# Designing a minibinder against a phage tail terminator protein

This site asks a helical binder to cover methionine and tyrosine side chains while also accommodating the amides, charges and backbone groups among them. Burying nonpolar surface is generally favorable, but a polar group that loses its water needs a new partner. The target is a phage tail terminator protein from Turicibacter sanguinis, possibly a single domain of it, and the binder is a 63-residue miniprotein.

Target sequence: MILLSDIRELLKEDVQCTQWHLNKMTTQKEHSITLYNLPQEQIKVPLGGIGCSTYAKKKISILIHWGKVSDEAERKAQEIVTTLMNWNGKTLGNQRVAMCHVTGPIYVGIDDEGIIEYVVKTTIYYQR

Starting binder: MRKEVLALIKFFQERGIPADQAINIMFGLYNDYINNYKGKSLEDRQYAREFTQQFIDEVEALQ

Co-folded model of the target and the binder:
């Protein structure tokens, strides 16, 4: 099983950010990255039941709440996409990552404080 | 892309390869491609990921 905190720690190896949040964000702070759980799907191809499957998936959304400079926000969001795309073969919470499918970066807009937001979604496939 | 994905699924079915094993083989093929991608573009690597994702989606839908 993969936890949001496991994902945060692996992201930190390549993504510089001092403010990381799990399932919750303060809307007024620049330069924050928040990880959210998305609805998880059951694995439909078990050999001896769902608990016996040789792979699993974790679906998350990543909010990049970066700043007021458009190019900086976009570059940070793209940095996260590129990092995730290179995660095959990495260890995540004692599990091996087989593949990350990544959607984004998706421009969300500007919050009430003028802070630019991007979203990246990923399905992390991992093996026991 | 879907036509090629379905053809590959049929290839595994014809050889009696179980769905879970077929998906793990696909992860192996994907990782071999990515790790040995000398000269392959970002576009080629993204195509491989989308192909693999669609393969998984179609195999899971058949169960």
């Amino acid at each position: 099983m993969i936890l949001l905190s496991d994902i945060r720690e692996l992201l930190k190896e390549d993504v510089q950010c001092t403010q990381w949040h799990l399932n919750k964000m303060t809307t007024q702070k620049e330069h924050s990255i928040t990880l959210y759980n998305l609805p998880q799907e059951q694995i439909k191809v078990p050999l001896g039941g769902i608990g016996c499957s040789t792979y699993a998936k974790k679906k998350i959304s990543i909010l990049i709440h970066w700043g007021k400079v458009s190019d900086e926000a976009e570059r940070k969001a793209q940095e996260i996409v590129t990092t995730l795309m290179n995660w095959n073969g990495k260890t995540l919470g004692n599990q091996r990552v087989a593949m990350c499918h990544v959607t984004g970066p998706i421009y969300v807009g500007i919050d009430d404080e003028g802070i630019i937001e991007y979203v990246v979604k990923t399905t992390i496939y991992y093996q026991r | 892309m879907r036509k090629e994905v379905l053809a590959l699924i049929k290839f595994f079915q014809e050889r009696g390869i179980p769905a879970d094993q077929a998906i793990n083989i696909m992860f192996g093929l994907y990782n071999d491609y990515i790790n040995n991608y000398k000269g392959k573009s970002l576009e080629d690597r993204q195509y491989a990921r989308e192909f693999t994702q669609q393969f998984i989606d179609e195999v899971e839908a058949l169960q």

All structures and changes in binding described here are computed, and none has been measured. The binder meets the target mainly through helices 2 and 3, and each step mutates the best design so far.

## Helix 3 and the surface around target Met85

Step 1 is R49Q, which probably leaves the binder holding the target more tightly. In helix 3, Arg49 lies against target Met85 and Met99 and hydrogen-bonds to the Met85 backbone. Gln49 keeps that packing, adds target His101, and bonds instead to the backbone of Cys100 and Val102. An amide can both donate and accept hydrogen bonds, which plausibly suits this exposed strand backbone. R49Q is carried forward.

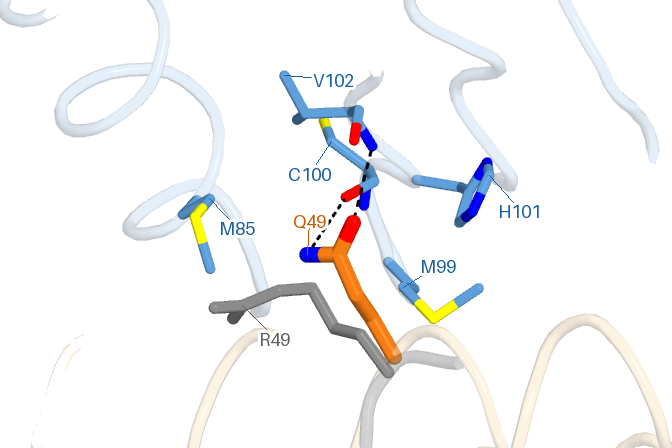
R49Q beside target Met85, Met99, Cys100, His101 and Val102, with the old side chain gray, the new one orange and target residues blue. Here and below, any dashes link polar atoms that lie close in one sampled model; a bond that most other predictions lack is treated as absent in the text.

Step 2 combines D20E in helix 2 with R45K and Q53E in helix 3. Here predicted binding holds steady, and the mutations are not kept. Glu20 retains the bond to the target's Gly48 backbone and now rests on Leu47 and Thr54. Lys45 still bonds to target Asn86 but gives up Met85, while Glu53 bonds to both His101 and Tyr125 of the target.

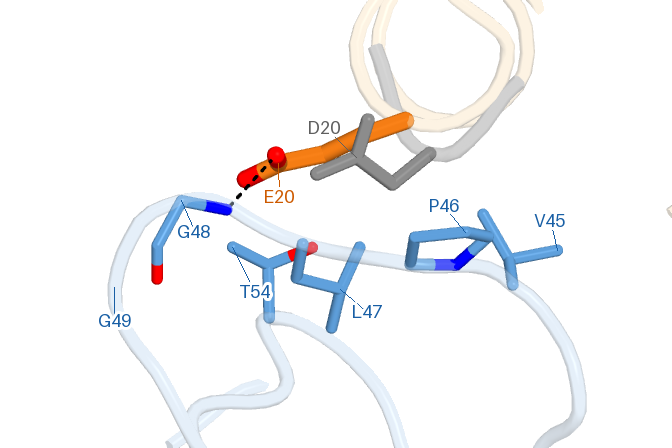
D20E with the target loop from Val45 to Gly49, and Thr54.

Were the binder to take on R45Y and E50Y, as in step 3, the predicted result would be a loss of binding. Tyr45 still reaches target Met85 and Asn86, though without the Met85 backbone bond. Tyr50 only grazes target His101, to which Glu50 hydrogen-bonds, and binder Gln53 loses target Tyr125. The changes around His101 may be the cost, but the pair is not separated. Both are dropped.

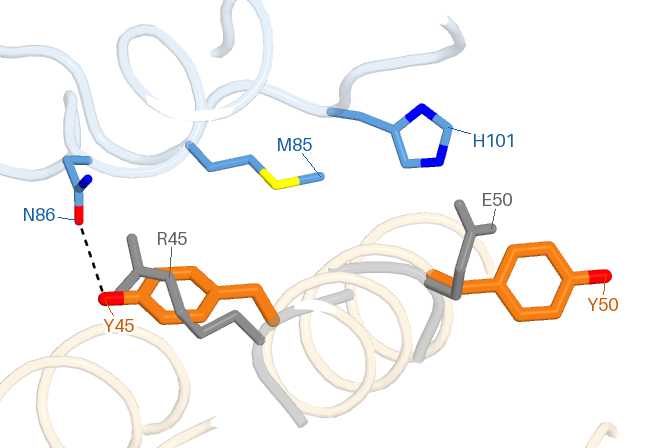
R45Y and E50Y with target Met85, Asn86 and His101.

## The face formed by target Tyr55 and Tyr125

In step 4, binding strength for the I23N variant is predicted to be lower than for the best design so far. Ile23, in helix 2, lies on target Tyr55. Asn23 keeps touching it and adds a hydrogen bond, while the salt bridge from binder Glu60 to target Lys57 disappears. The new bond apparently does not repay the loss of a hydrocarbon contact with the ring, so Ile23 stays.

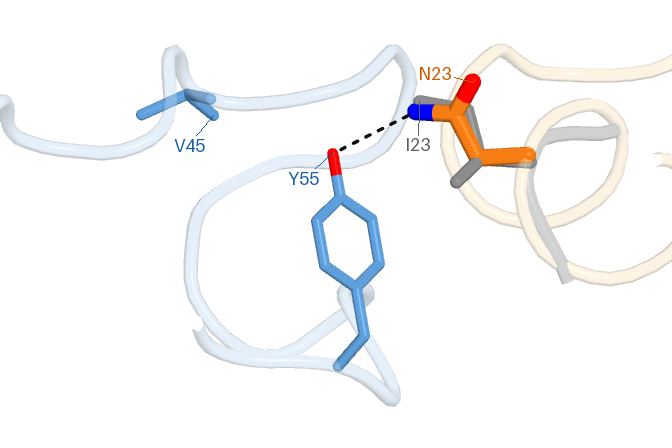
I23N with target Val45 and Tyr55.

Step 5, I56H, probably loosens the binder's hold and is set aside. Both side chains sit against target Tyr125 from helix 3, but the surroundings shift: binder Asp57 gains a salt bridge to target Lys57, while binder Glu60 loses its bond to target Tyr55. A flat, polar imidazole may fit this spot less well than a branched aliphatic group.

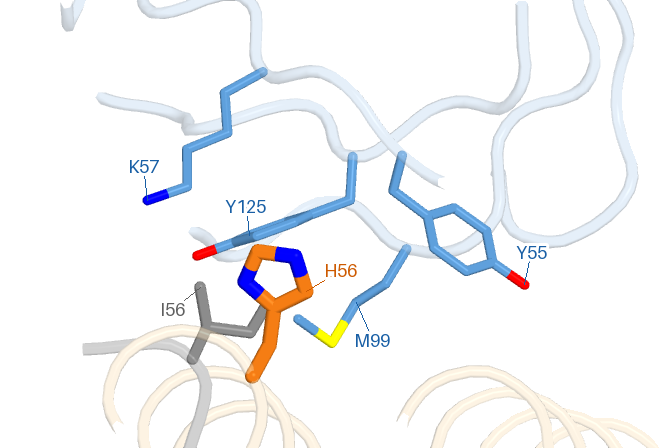
I56H among target Tyr55, Lys57, Met99 and Tyr125.

Step 6 tries N24M in helix 2, and here computed binding is about unchanged. Asn24 hydrogen-bonds to the backbone of target Ser53, whereas Met24 spreads over Ser53, Thr54, Tyr55 and Gln127. Broader packing seems to trade evenly against the polar contact, and Asn24 is retained.

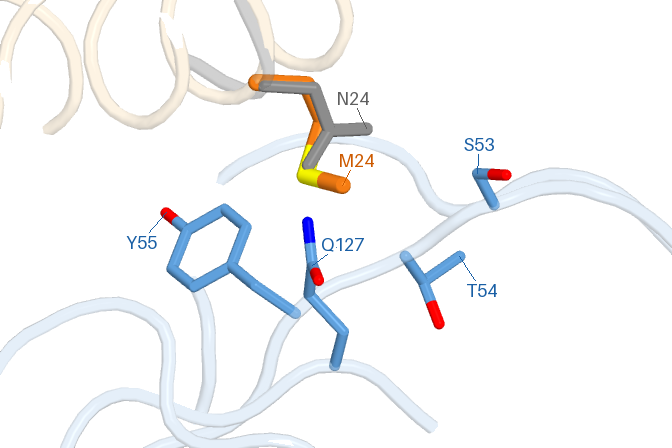
N24M with target Ser53, Thr54, Tyr55 and Gln127.

Were the binder to adopt Q53F, in step 7, no real change in binding would be expected. Phe53 covers target His101 and Tyr125 as Gln53 does, but cannot hydrogen-bond to the tyrosine. Aromatic contact may make up the difference. The design keeps Gln53.

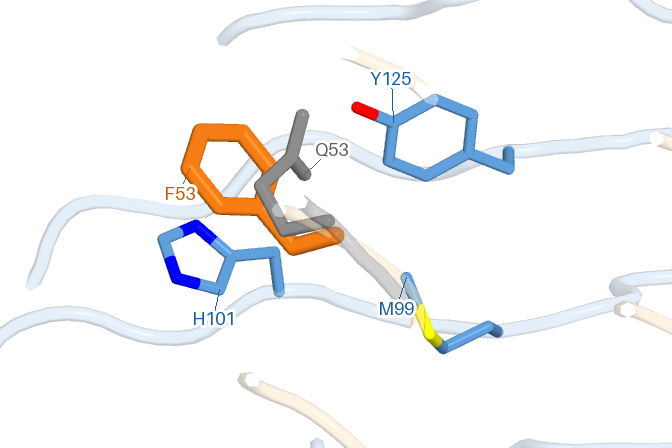
Q53F with target Met99, His101 and Tyr125.

For F27K, step 8, predicted binding is far weaker than for the best design so far. Phe27 projects from helix 2 into a cluster of target Tyr55, Ala98, Met99 and Tyr125. The lysine variant cannot be placed on the target with confidence, so its contacts are unknown. Replacing a ring with a charge in this largely nonpolar patch is the likely problem, and Phe27 remains.

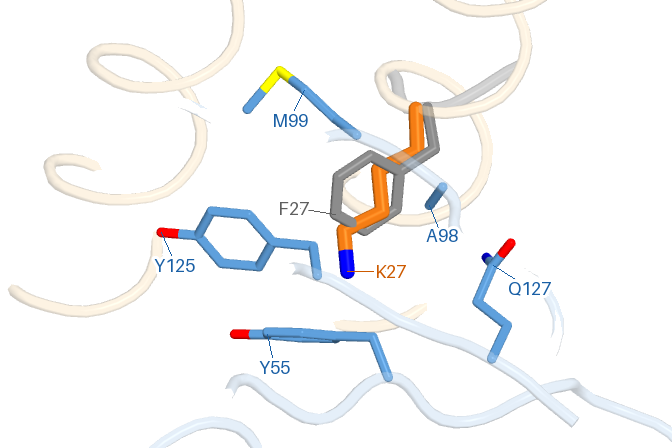
F27K, with the variant laid onto the earlier design's pose, among target Tyr55, Ala98, Met99, Tyr125 and Gln127.

## The edges of the interface

Step 9 pairs N35S in helix 2 with E60L in helix 3, which probably leaves the binder holding the target much less tightly. Ser35 loses the hydrogen bond Asn35 makes to target Asn88. Leu60 forfeits the bond to target Tyr55 and the salt bridge to Lys57, and only brushes Ser53. Polar links at opposite ends of the interface go together, so their shares of the loss are unclear. Neither mutation is kept.

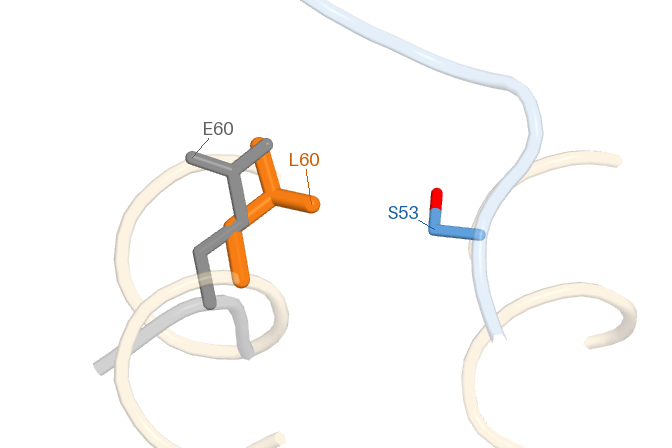
E60L near target Ser53, with the old binder laid onto the new pose.

Step 10 makes L42V and R45Q in helix 3. Here predicted binding stays about level, although both shorter side chains pull away from target Met85 and Gln45 loses the bond to target Asn86. Those contacts may be worth little, or new bonds from binder Asp20 to target Thr54 may offset them. The pair is not adopted.

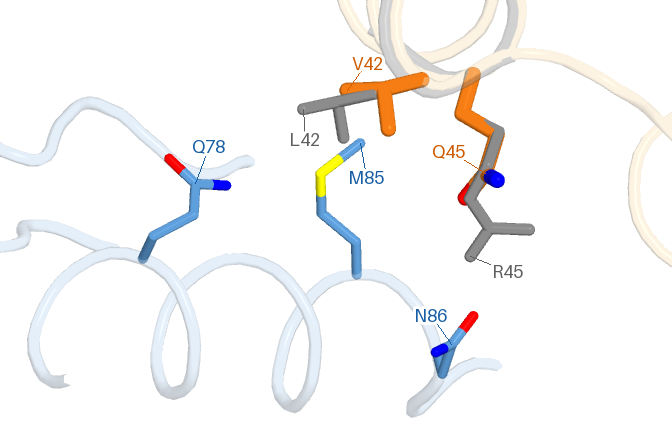
R45Q and L42V with target Gln78, Met85 and Asn86.

Were the binder to take on E60R, in step 11, the expected result would be weaker binding. The Glu60 salt bridge to target Lys57 gives way to two positive charges close together, and the bond to target Tyr55 is lost. Together with the leucine variant, this suggests that the position wants an acid. Glu60 stays.

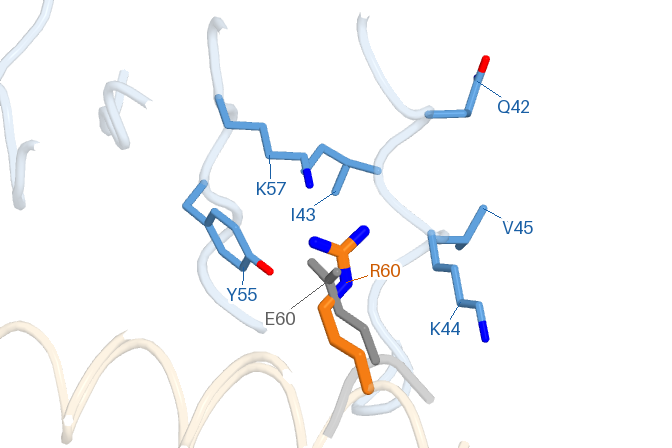
E60R with target Gln42, Ile43, Lys44, Val45, Tyr55 and Lys57.

In step 12, computed binding for the D20T, N24F and R45V variant seems level with the best design so far. Thr20 bonds to the target backbone at Pro46 instead of Gly48. Phe24 covers the same target residues as Met24 in step 6, and binder Val45 touches target Met85 without any hydrogen bond. These positions appear tolerant, but the mutations are not carried forward.

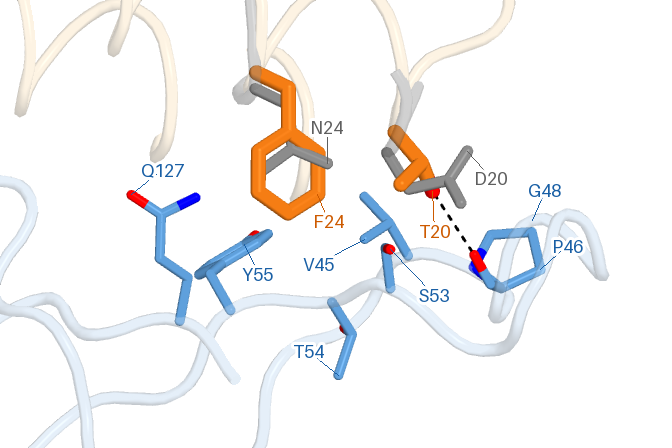
D20T and N24F with target Val45, Pro46, Gly48, Ser53, Thr54, Tyr55 and Gln127.

Step 13, N35I alone, probably weakens binding and is dropped. Ile35 cannot replace the hydrogen bond to target Asn88 and finds no lasting contact, and binder Gln49 also loses its bond to the target's Val102 backbone. Since serine fails to engage Asn88 too, both the reach and the polarity of asparagine seem to matter.

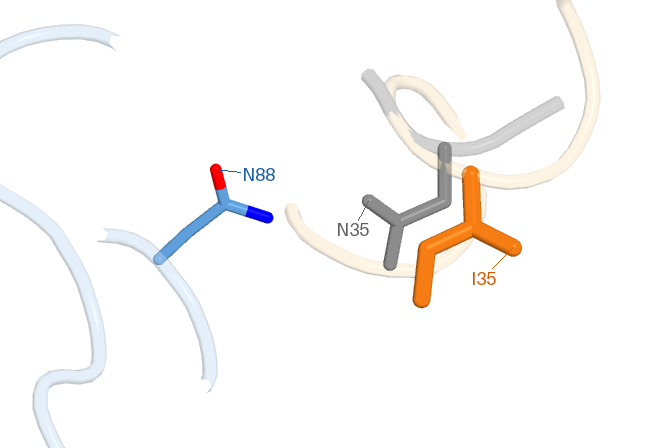
N35I beside target Asn88.

## The strand around target His101 and its surroundings

Step 14 combines Q49W and Q53F. Here predicted binding falls sharply, and both are discarded. Trp49 keeps the packing of Gln49 and the bond to the target's Cys100 backbone, but loses the one to Val102. Phe53 extends onto target Met99 and Cys100, while binder Asn35 and Leu42 lose their partners. Since Q53F alone is neutral, the tryptophan, or crowding between the two aromatics, is the likely cause.

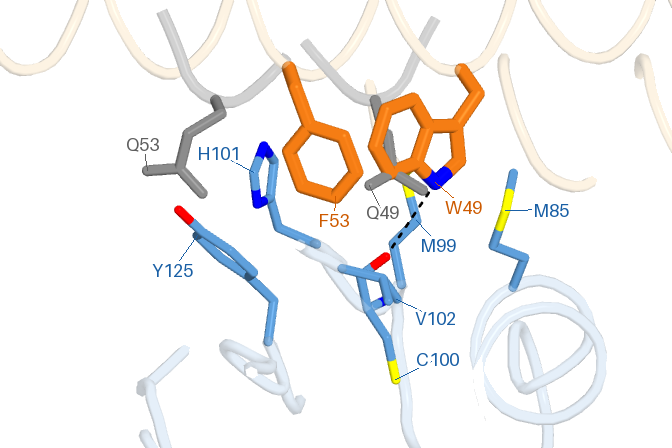
Q49W and Q53F with target Met85, Met99, Cys100, His101, Val102 and Tyr125.

Were the binder to acquire Q46F, Q49F and E50Q, in step 15, a large loss of binding would be predicted. Phe46 rests on target Met85 as Gln46 does. Phe49 covers target Cys100 and Val102 without bonding to their backbone, and Gln50 lets go of target His101. No mutation is isolated, but binder Asn35 and Leu42 again disengage, hinting that a ring at position 49 disturbs how the helices sit. None is kept.

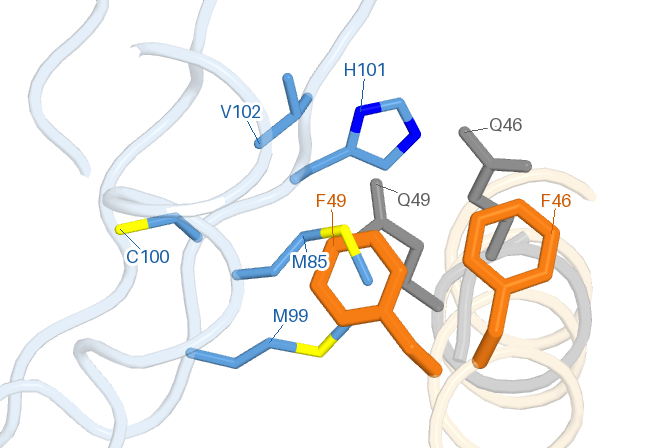
Q49F and Q46F with target Met85, Met99, Cys100, His101 and Val102.

In step 16, predicted binding strength for the I34V and E50D variant is higher than for the best design so far. Position 34, in helix 2, only skims target Asn88 with either side chain. Asp50 keeps the hydrogen bond to target His101 with less packing, while binder Gln53 gains a bond to His101 and binder Ile56 reaches target Tyr55. The shorter acid may let its neighbors settle, though Val34 could contribute. Both are carried forward.

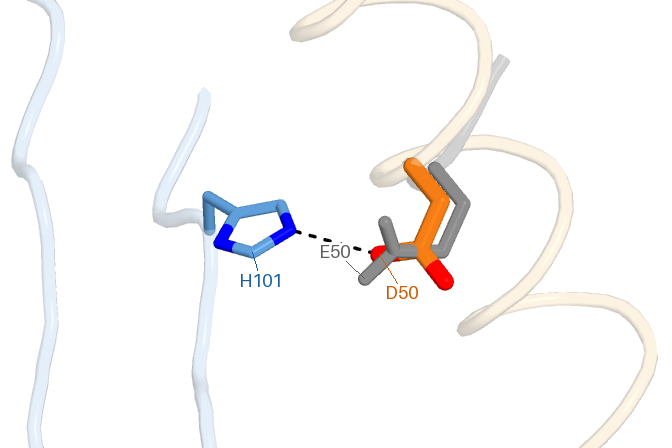
E50D beside target His101.

Step 17 brings together N24M, Y47R and F55V, and probably leaves the binder holding the target less tightly. Met24 touches target Thr54 and Gln127 but loses the hydrogen bond that Asn24 now makes to Gln127. Binder positions 47 and 55, in helix 3, have no stable target contact before or after. As N24M is neutral in the earlier background, losing these aromatics may disturb the binder's own packing, something the contacts cannot establish. All three are dropped.

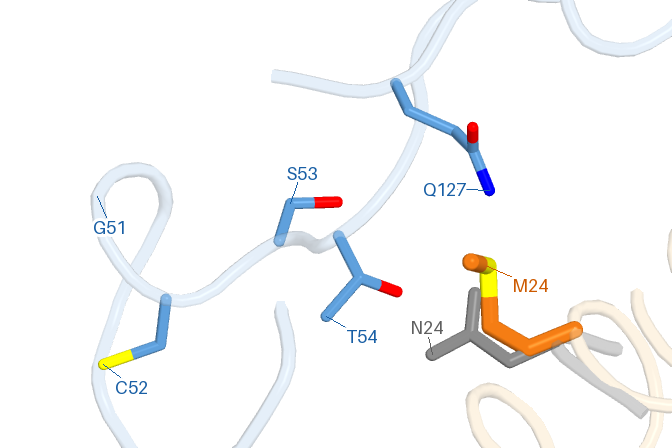
N24M with target Gly51, Cys52, Ser53, Thr54 and Gln127.

Step 18 makes E14D in helix 1 with L42F and Q46K in helix 3. Here predicted binding rises, and all three are kept. Phe42 extends the leucine's contact with target Met85 to Val81. Gln46 hardly reaches Met85 in this background, whereas Lys46 lies along it and bonds to the target's Val102 backbone. Position 14 stays clear of the target. Fuller coverage of the target helix is a plausible explanation, but no single mutation can be credited.

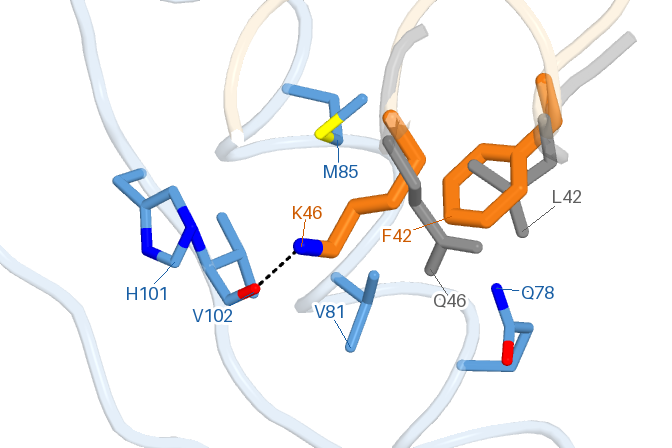
L42F and Q46K with target Gln78, Val81, Met85, His101 and Val102.

Were the binder to take on Q53G and D57P, in step 19, the expected result would be a large loss of binding. Gly53 has no side chain to maintain the bonds to target His101 and Tyr125. Binder position 57 makes only marginal contact as either aspartate or proline. Both new residues tend to destabilize helices, so damage to helix 3 may compound the lost bonds. Neither is retained.

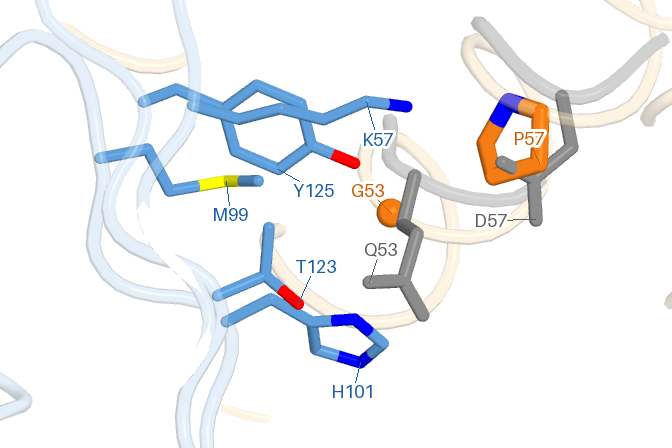
Q53G and D57P with target Lys57, Met99, His101, Thr123 and Tyr125.

## What the target wants from a binder

The best design overall comes from step 18 and carries E14D, I34V, L42F, Q46K, R49Q and E50D. It is predicted to bind far better than the starting design, with a confidently modelled interface.

Final binder: MRKEVLALIKFFQDRGIPADQAINIMFGLYNDYVNNYKGKSFEDRKYAQDFTQQFIDEVEALQ

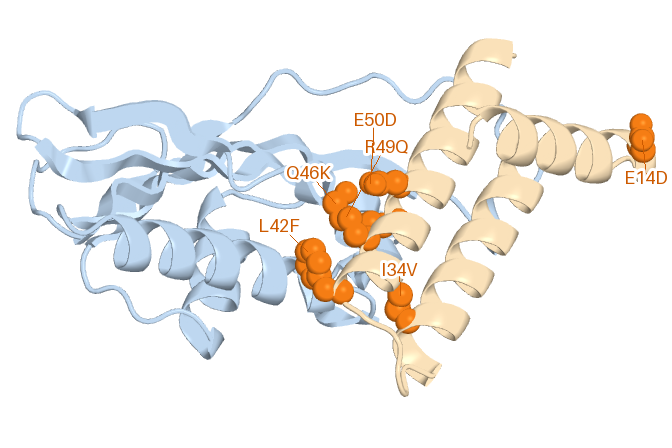
The whole final complex, with the target pale blue, the binder pale orange and the side chains that differ from the start as orange spheres.

The predictions favor a nonpolar center, with binder Phe27 among target Tyr55, Ala98, Met99 and Tyr125, flanked by aliphatic Ile23 and Ile56. Around it they favor well-matched polar groups: binder Gln49 for the backbone of target Cys100 and Val102, Asn35 for target Asn88, and an acid at position 60 for target Lys57 and Tyr55. Binder Tyr30, Asn31 and Thr52 also contact the target around Asn88 and Met99, but their importance is untested.

With evidence only from combined mutations, they also favor a short acid at binder position 50 for target His101, and Phe42 with Lys46 over target Met85. Position 53 accepts glutamine, glutamate or phenylalanine, all able to reach target His101 and Tyr125, while binder positions 20, 24 and 45 allow considerable variety.

The predictions argue against a charge at binder position 27, polar replacements at 23 and 56, a nonpolar residue at 35 and a positive charge at 60. Less directly, they warn against large rings at 49, glycine and proline within helix 3, and treating residues that miss the target as free to change.